The target is an adhesin from Pseudomonas: MTFLKKSVFMPFAFVAAAFSVQAVASPINHIVQLEAVVPTADFYVLPNDSSWIGNTQILSYNPVTGDLSSLLKQFDVVHSAGSIKGALLAPAVLTSATDSIPLTVKFNNKTLTTTSQEVVAAAQAATPSVVNFEIAAVKPTTGGYKPGNYTGNVQLTFDAVTP

The starting binder is a nanobody, numbered sequentially along its chain: QVQLVESGGGSVQAGGSLRLSCAASGRTSSIKSMAWFRQAPGKERENVAVIVSGGLMIYYAESVKGRFTISRDNAKNTVYLQMNSLKPEDTAVYYCAADVKKYRLTINPANYDYWGQGTQVTVSS

Predicted starting complex, target first:
């Protein structure tokens, strides 16, 4: 038997393609191109604006007030299936040859330590959210900052907690 | 374009240690994040660890936290995975991956643009 004649097509090969479709020459200009993406689970943490990442951040000294400026940034976060915990990998500190300046690091207004804590509750994390990130120097209670060239690094770790 | 080559896989007994290396070459300055993934037979590829370039953020999967350490040697353009206290469930092909689009922690494999060929890790009981 000859079922293998030419031109028999599989009728279901045209699923789920997103196209930009131009109107046919006659008389049709009614094309609605649709696309839907239904994600399963998602987890991400990234800066809202990444232009500062890769550059040394300067905490500027104000000689009138004796203050160091803060780093203030925003992050996009999501965890569709739970909460997000955060921690520092090590104590946050600037060091010079002879002195150190402790840093306060906040993520979503929570002060981070080396102990993991919830920083984004599940209700907030369930949809894409913008949260604040701050690094600030801890000013001595007396005497101000000691002179020197200070450097340091801040490293964060995050957990995607699923119930 | 970026090329990634894993090394350091092998067989160990449970409780042992291995160190995986991922050497990057090509346009390595475009790399914004690097990650380790693993895939056991019949399972989906899963994230193990992520490190954002510049070192700001690190992530570990819960199943490896406290046992595995991701690190980076910028001079060698190499990312490492130190695997301690290995368990039979750590048996998998381990893949290195690079994100050249964003400085982000993400566990979604679709967000990674370049992949190594993988290295086998086998942990016997």
């Amino acid at each position: 038997m000859t079922f293998l004649k030419k031109s028999v097509f599989m009728p279901f090969a045209f699923v789920a393609a997103a196209f930009s479709v131009q109107a046919v020459a006659s008389p049709i200009n009614h094309i609605v191109q649709l696309e839907a993406v239904v994600p399963t689970a998602d987890f991400y943490v990234l800066p809202n604006d990444s232009s500062w990442i890769g550059n040394t951040q300067i905490l500027s000294y104000n000689p009138v007030t004796g203050d160091l400026s803060s780093l203030l940034k925003q992050f996009d976060v999501v965890h569709s299936a739970g909460s997000i915990k955060g921690a520092l990998l090590a104590p946050a500190v600037l060091t010079s040859a002879t002195d150190s300046i402790p840093l306060t690091v906040k993520f979503n207004n929570k002060t981070l330590t080396t102990t993991s804590q919830e920083v984004v509750a599940a209700a907030q994390a369930a949809t894409p959210s913008v949260v604040n990130f701050e690094i600030a120097a801890v000013k001595p209670t007396t005497g101000g900052y000691k002179p020197g060239n200070y450097t340091g690094n801040v490293q964060l770790t995050f957990d995607a907690v699923t119930p | 374009q970026v090329q990634l080559v894993e090394s350091g896989g092998g067989s160990v007994q449970a409780g042992g240690s291995l160190r995986l290396s991922c050497a990057a070459s090509g346009r390595t300055s475009s790399i914004k994040s690097m990650a380790w993934f693993r895939q056991a037979p019949g399972k989906e590829r899963e994230n193990v660890a992520v490190i954002v370039s510049g070192g700001l953020m690190i992530y570990y999967a819960e199943s490896v936290k406290g046992r595995f350490t991701i690190s980076r040697d910028n001079a060698k353009n190499t990312v490492y995975l130190q695997m301690n206290s290995l368990k039979p469930e750590d048996t998998a092909v381990y893949y290195c991956a690079a994100d050249v689009k964003k400085y982000r922690l993400t566990i979604n494999p679709a967000n990674y643009d370049y992949w190594g060929q993988g290295t086998q890790v086998t942990v016997s009981s």

Every structure and effect on binding described here is a computed estimate, and none has been measured.

## Position 103

Does changing the binder's tyrosine 103 to tryptophan increase binding, decrease it or leave it unchanged?

Predicted binding is about the same, so the starting design remains the baseline, the best design so far. In CDR3, Tyr103 rests against the target's Ser50 and Ile53. The larger tryptophan keeps those contacts and also reaches Pro47, to no evident benefit.

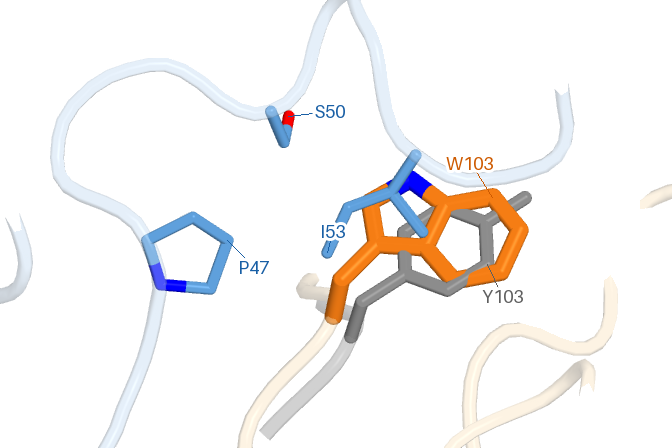
Tyrosine 103 (gray, old) to tryptophan (orange, new), with target Pro47, Ser50 and Ile53 (blue). In every panel, a dashed line is a polar contact in that particular model; the text follows the consensus of the predictions, so the two can differ.

## Position 57

Is binding gained or reduced by changing methionine 57 to isoleucine?

The prediction is a gain, and this mutant becomes the baseline. In CDR2, Ile57 keeps methionine's contacts with target Leu156 and Phe158 but gives up Val45 and Phe75. The binder's neighbouring Leu56 also loses its packing, so the contacts do not explain the improvement.

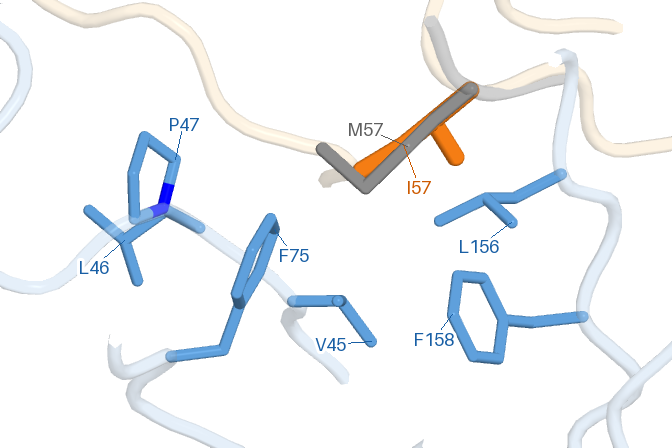
Methionine 57 to isoleucine, with target Val45, Phe75, Leu156 and Phe158.

## Positions 56, 59 and 105

What happens to recognition on changing leucine 56 to isoleucine, tyrosine 59 to asparagine and leucine 105 to phenylalanine?

Predicted recognition suffers badly. In the baseline, Leu56 forms a backbone hydrogen bond with target Leu156, Tyr59 touches target Phe43, and Leu105 sits against target Phe43, Val45 and Phe158. The mutant cannot be placed reliably on the target, and no single change can be blamed.

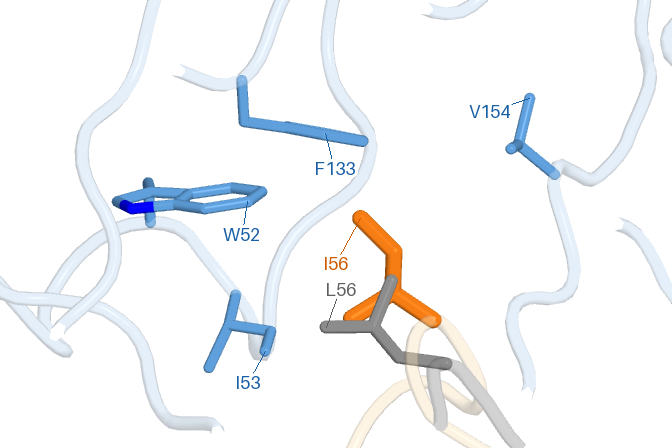
Leucine 56 to isoleucine, with target Trp52, Ile53, Phe133 and Val154.

## Position 105

Does the leucine 105 to isoleucine mutant retain less affinity than the baseline?

Yes, it is predicted to retain far less. Besides its hydrophobic packing, Leu105 makes a backbone hydrogen bond with target Val45. Isoleucine branches closer to the backbone and may fit awkwardly in this particular design, though there is no dependable structure to confirm that.

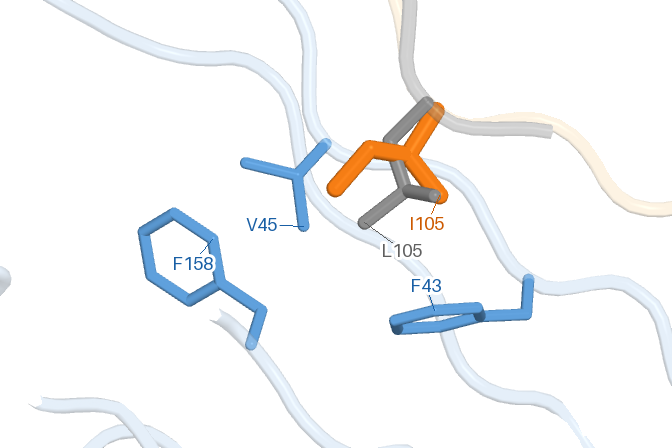
Leucine 105 to isoleucine, with target Phe43, Val45 and Phe158.

## Position 56

Does changing leucine 56 to phenylalanine improve binding, or is it a liability?

It improves modelled binding and joins Ile57 in the baseline. Leu56 offers only its backbone hydrogen bond to target Leu156. Phe56 keeps that bond and lays its ring against target Trp52, Ile53, Phe75, Phe133 and Leu156, probably filling this aromatic, water-avoiding patch better. An unfavorable approach between two negative charges, binder Glu62 and target Asp159, also disappears.

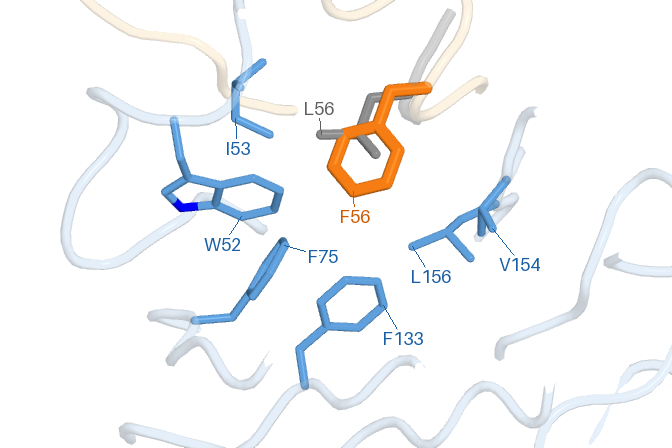
Leucine 56 to phenylalanine, with target Trp52, Ile53, Phe75, Phe133 and Leu156.

## Position 105 with Phe56

With Phe56 in place, can the leucine 105 to isoleucine mutant out-bind the baseline?

No, it is predicted to fall short, though less severely than before. Ile105 keeps leucine's packing and backbone bond, and binder Ile57 gains a contact with target Phe75. The contacts therefore leave the loss unexplained.

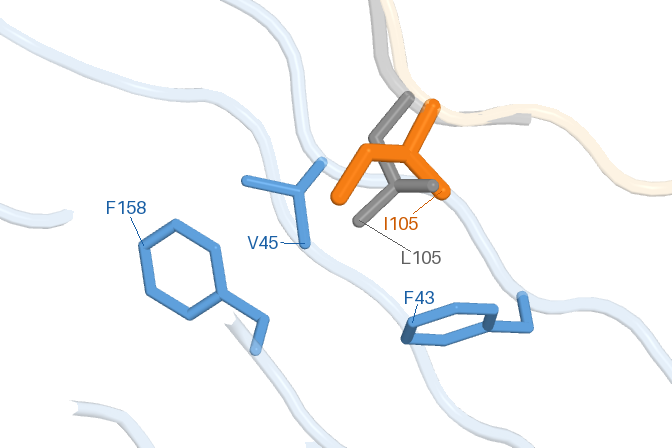
Leucine 105 to isoleucine, beside target Phe43, Val45 and Phe158.

## Threonine at 105

Is binding increased, decreased or unchanged by changing leucine 105 to threonine?

Computed binding decreases sharply, and no trustworthy arrangement emerges. Threonine is smaller and more polar than leucine, so it plausibly covers the target's hydrophobic Phe43, Val45 and Phe158 poorly.

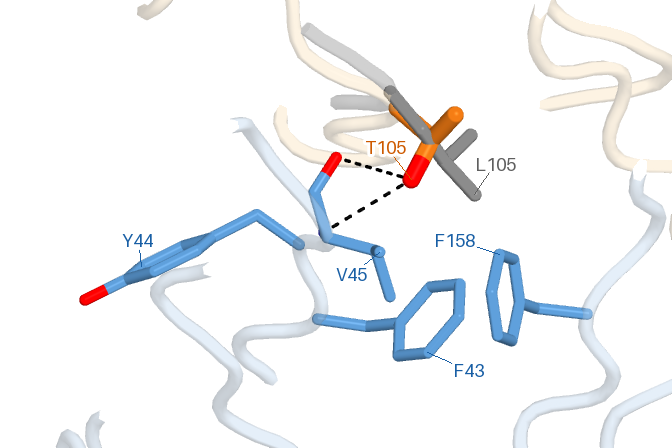
Leucine 105 to threonine, with target Phe43, Tyr44, Val45 and Phe158.

## Positions 57, 105 and 107

Is binding gained or reduced by changing isoleucine 57 to methionine, leucine 105 to isoleucine and isoleucine 107 to arginine?

A gain is predicted, and all three changes enter the baseline. Met57 reaches target Val45 and Phe75 again, Ile105 keeps leucine's contacts, and Arg107 leans on target Phe43 as isoleucine does. Nearby, binder Ile58 gains a backbone hydrogen bond with target Phe158, and binder Tyr59 meets target Asp159. This mutant alone cannot show which change deserves the credit.

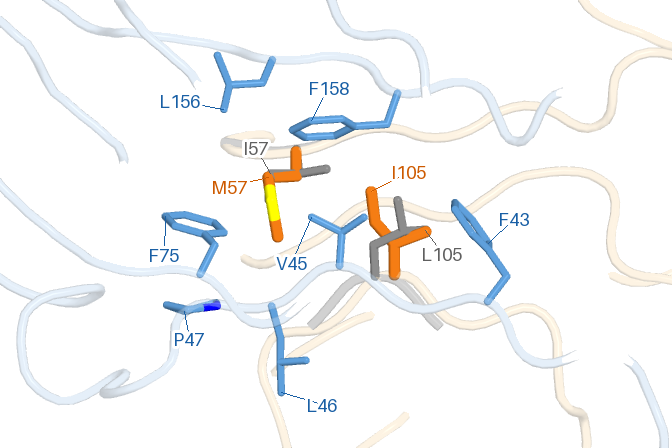
Isoleucine 57 to methionine and leucine 105 to isoleucine, with target Phe43, Val45, Phe75, Leu156 and Phe158.

## Methionine at 56

How does changing phenylalanine 56 to methionine affect recognition of the target?

Recognition is expected to suffer, so Phe56 stays. Methionine keeps the backbone bond and still touches target Trp52, Ile53 and Phe133, but no longer packs against Phe75 or Leu156. A slender chain seems to fill this patch less fully than a broad ring.

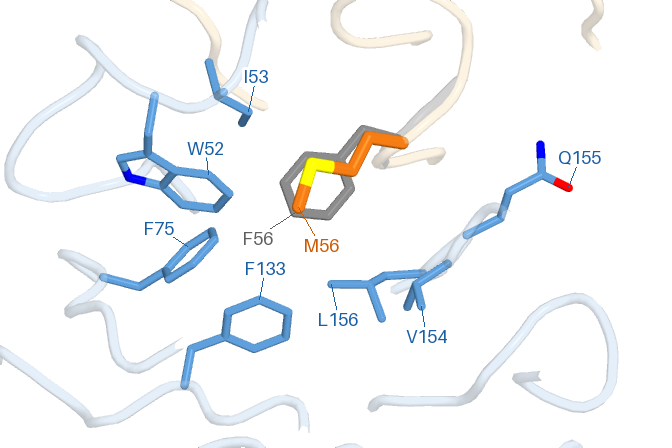
Phenylalanine 56 to methionine, with target Trp52, Ile53, Phe75, Phe133 and Leu156.

## Position 57 revisited

Does the methionine 57 to isoleucine mutant retain less affinity than the present baseline?

Yes, its predicted affinity is lower, and Met57 stays. The shorter isoleucine misses target Val45, and binder Tyr59 loses contact with target Asp159. The same change helps the starting design, so its effect apparently depends on the residues at 56, 105 or 107.

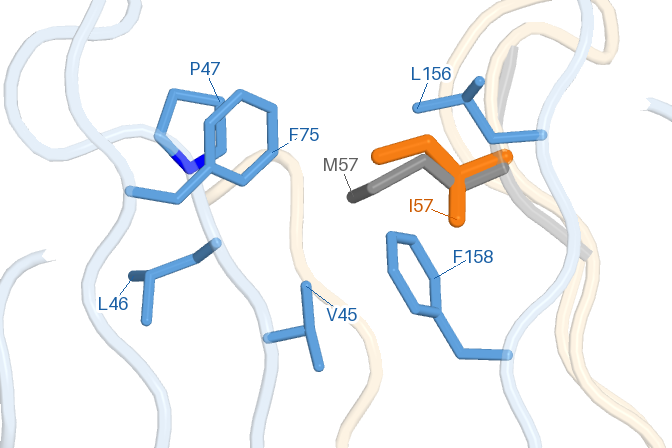
Methionine 57 to isoleucine, beside target Val45, Phe75, Leu156 and Phe158.

## Positions 55, 103 and 105

Does changing glycine 55 to serine, tyrosine 103 to leucine and isoleucine 105 to alanine help binding, or is it a liability?

It is a large predicted liability, leaving no reliable complex. Alanine is probably too short to replace Ile105 against target Phe43, Val45 and Phe158. However, the other changes could also disturb Gly55's backbone hydrogen bond to target Gln155, or Tyr103's packing against target Ser50 and Ile53.

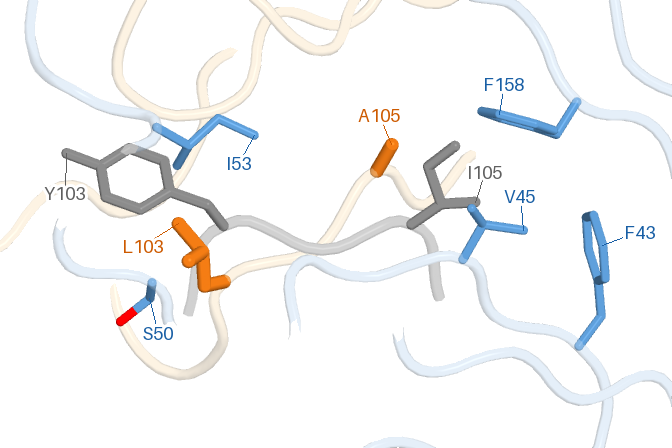
Tyrosine 103 to leucine and isoleucine 105 to alanine, with target Phe43, Val45, Ser50, Ile53 and Phe158.

## Positions 56, 103 and 105

Can a mutant changing phenylalanine 56 to leucine, tyrosine 103 to histidine and isoleucine 105 to tyrosine out-bind the baseline?

No, it is computed to fall far short, and its placement is uncertain. It removes the ring beside target Phe75, shrinks the ring beside target Ile53, and puts a bulky, hydroxyl-bearing ring where Ile105 meets hydrophobic residues. Any of these might contribute.

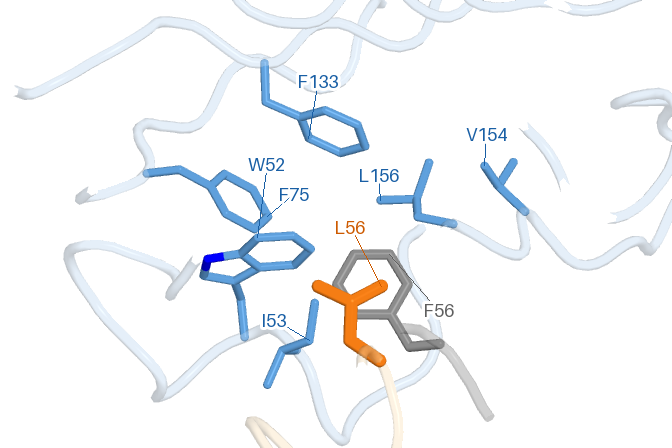
Phenylalanine 56 to leucine, with target Trp52, Ile53, Phe75, Phe133 and Leu156.

## Positions 52, 102 and 111

How does recognition respond to changing the binder's valine 52 to leucine, lysine 102 to proline and asparagine 111 to serine?

Modelled recognition suffers greatly. In the baseline, Lys102 lies against target Leu46, while Val52 and Asn111 make no lasting contact with the target. Proline restricts the backbone and could distort CDR3, but without a credible structure, indirect effects of the other changes remain possible too.

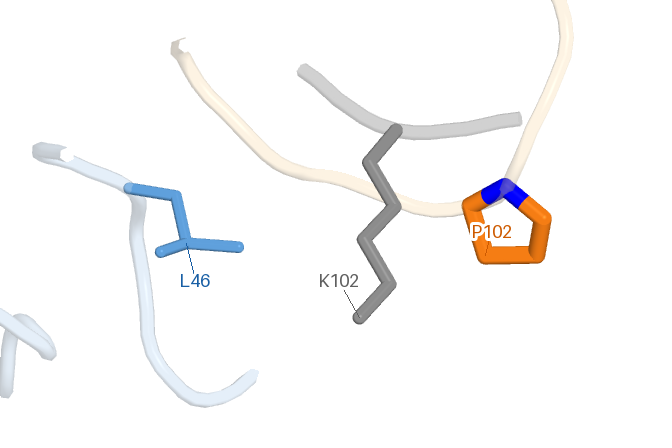
Lysine 102 to proline near target Leu46, with the mutant overlaid on the earlier design's pose.

## Position 107

Does the arginine 107 to leucine mutant retain less affinity than the baseline?

No, predicted affinity is about equal, and Arg107 stays. Both side chains touch target Phe43, which suggests that arginine packs through its hydrocarbon stem and that its charge matters little.

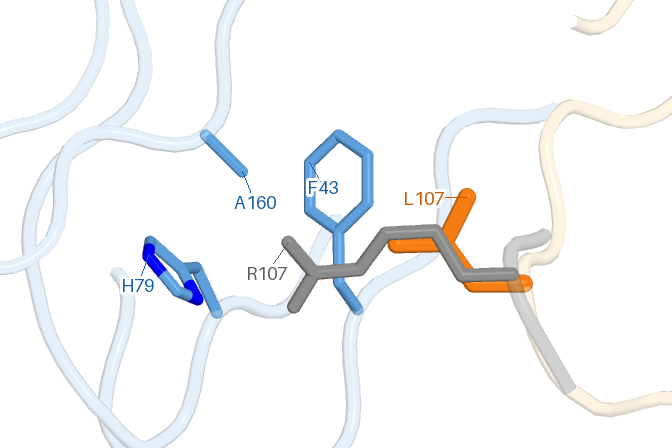
Arginine 107 to leucine, with target Phe43, His79 and Ala160.

## Position 58

Does changing isoleucine 58 to asparagine improve binding or harm it?

Neither, as the predicted effect is roughly neutral, and Ile58 stays. The binder shifts, and asparagine trades contact with target Leu89 for packing against Thr157, to which both versions hydrogen-bond. The backbone bonds to target Leu156 and Phe158 survive, which may explain why a polar residue is tolerated.

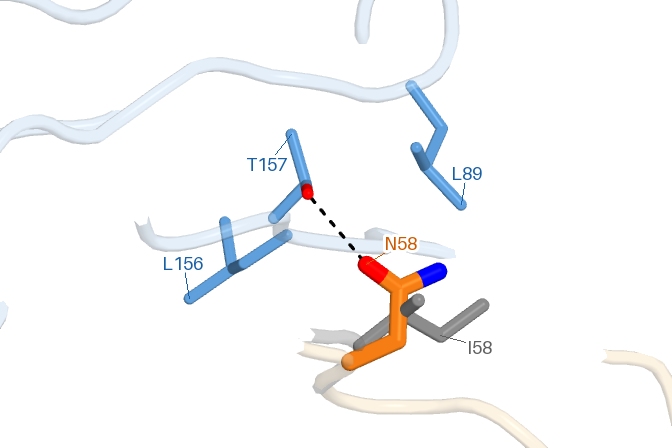
Isoleucine 58 to asparagine, with target Leu89, Leu156 and Thr157.

## Positions 55, 56 and 107

Does binding rise, fall or hold steady on changing glycine 55 to glutamine, phenylalanine 56 to methionine and arginine 107 to methionine?

Predicted binding falls steeply, with no convincing fit to the target. Met56 is already unfavorable alone, and glutamine might crowd the spot where Gly55 bonds to target Gln155. Its effect cannot be separated from that of replacing Arg107 beside target Phe43.

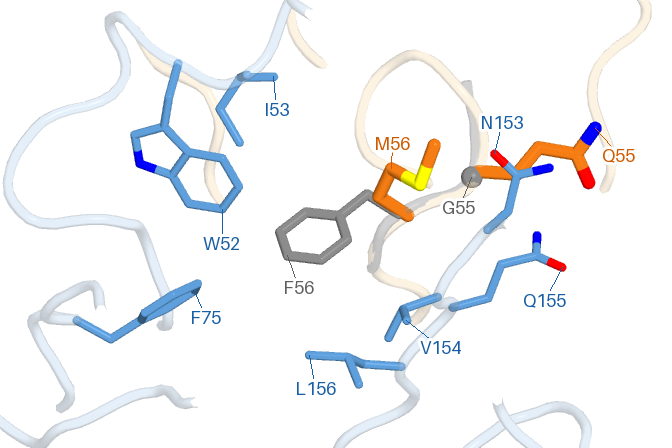
Phenylalanine 56 to methionine and glycine 55 to glutamine, overlaid on the earlier design's pose, with target Trp52, Phe75, Gln155 and Leu156.

## What does this target want from a binder?

The best design carries Phe56, Ile105 and Arg107, with Met57 restored, and is predicted to bind far better than the start: QVQLVESGGGSVQAGGSLRLSCAASGRTSSIKSMAWFRQAPGKERENVAVIVSGGFMIYYAESVKGRFTISRDNAKNTVYLQMNSLKPEDTAVYYCAADVKKYRITRNPANYDYWGQGTQVTVSS

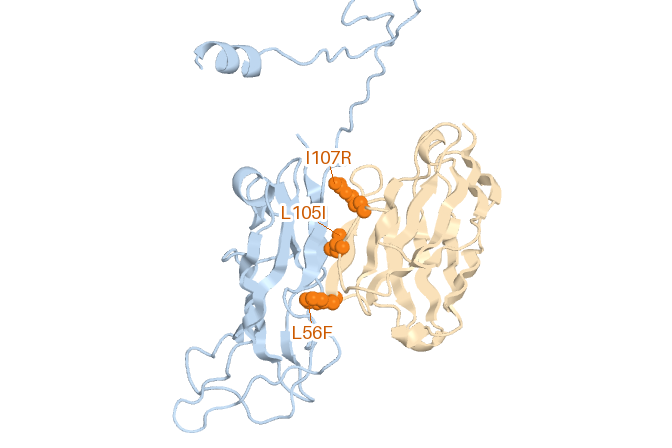
The whole final complex, with the target pale blue, the binder pale orange and side chains that differ from the start as orange spheres.

The predictions favor hydrophobic packing built around backbone hydrogen bonds to the target's strands, from binder positions 56 and 58 to Leu156 and Phe158, and from 105 to Val45. They favor phenylalanine at 56 for the patch around target Trp52, Phe75 and Phe133 and, in the final setting, a long methionine at 57 that reaches target Val45.

Position 105 appears to need a sizeable aliphatic side chain. Leucine beats isoleucine in direct comparisons, although the best design carries isoleucine. There is more freedom elsewhere, with tryptophan accepted at 103, leucine at 107 and asparagine at 58. The salt bridge from binder Lys65 to target Asp159 appears in both the starting and final designs, but its importance is untested.

The predictions argue against a small polar residue at 105 and against losing the ring at 56. Replacing Gly55 or putting proline at 102 also calls for caution, though these changes fare badly in combinations and are never tried alone.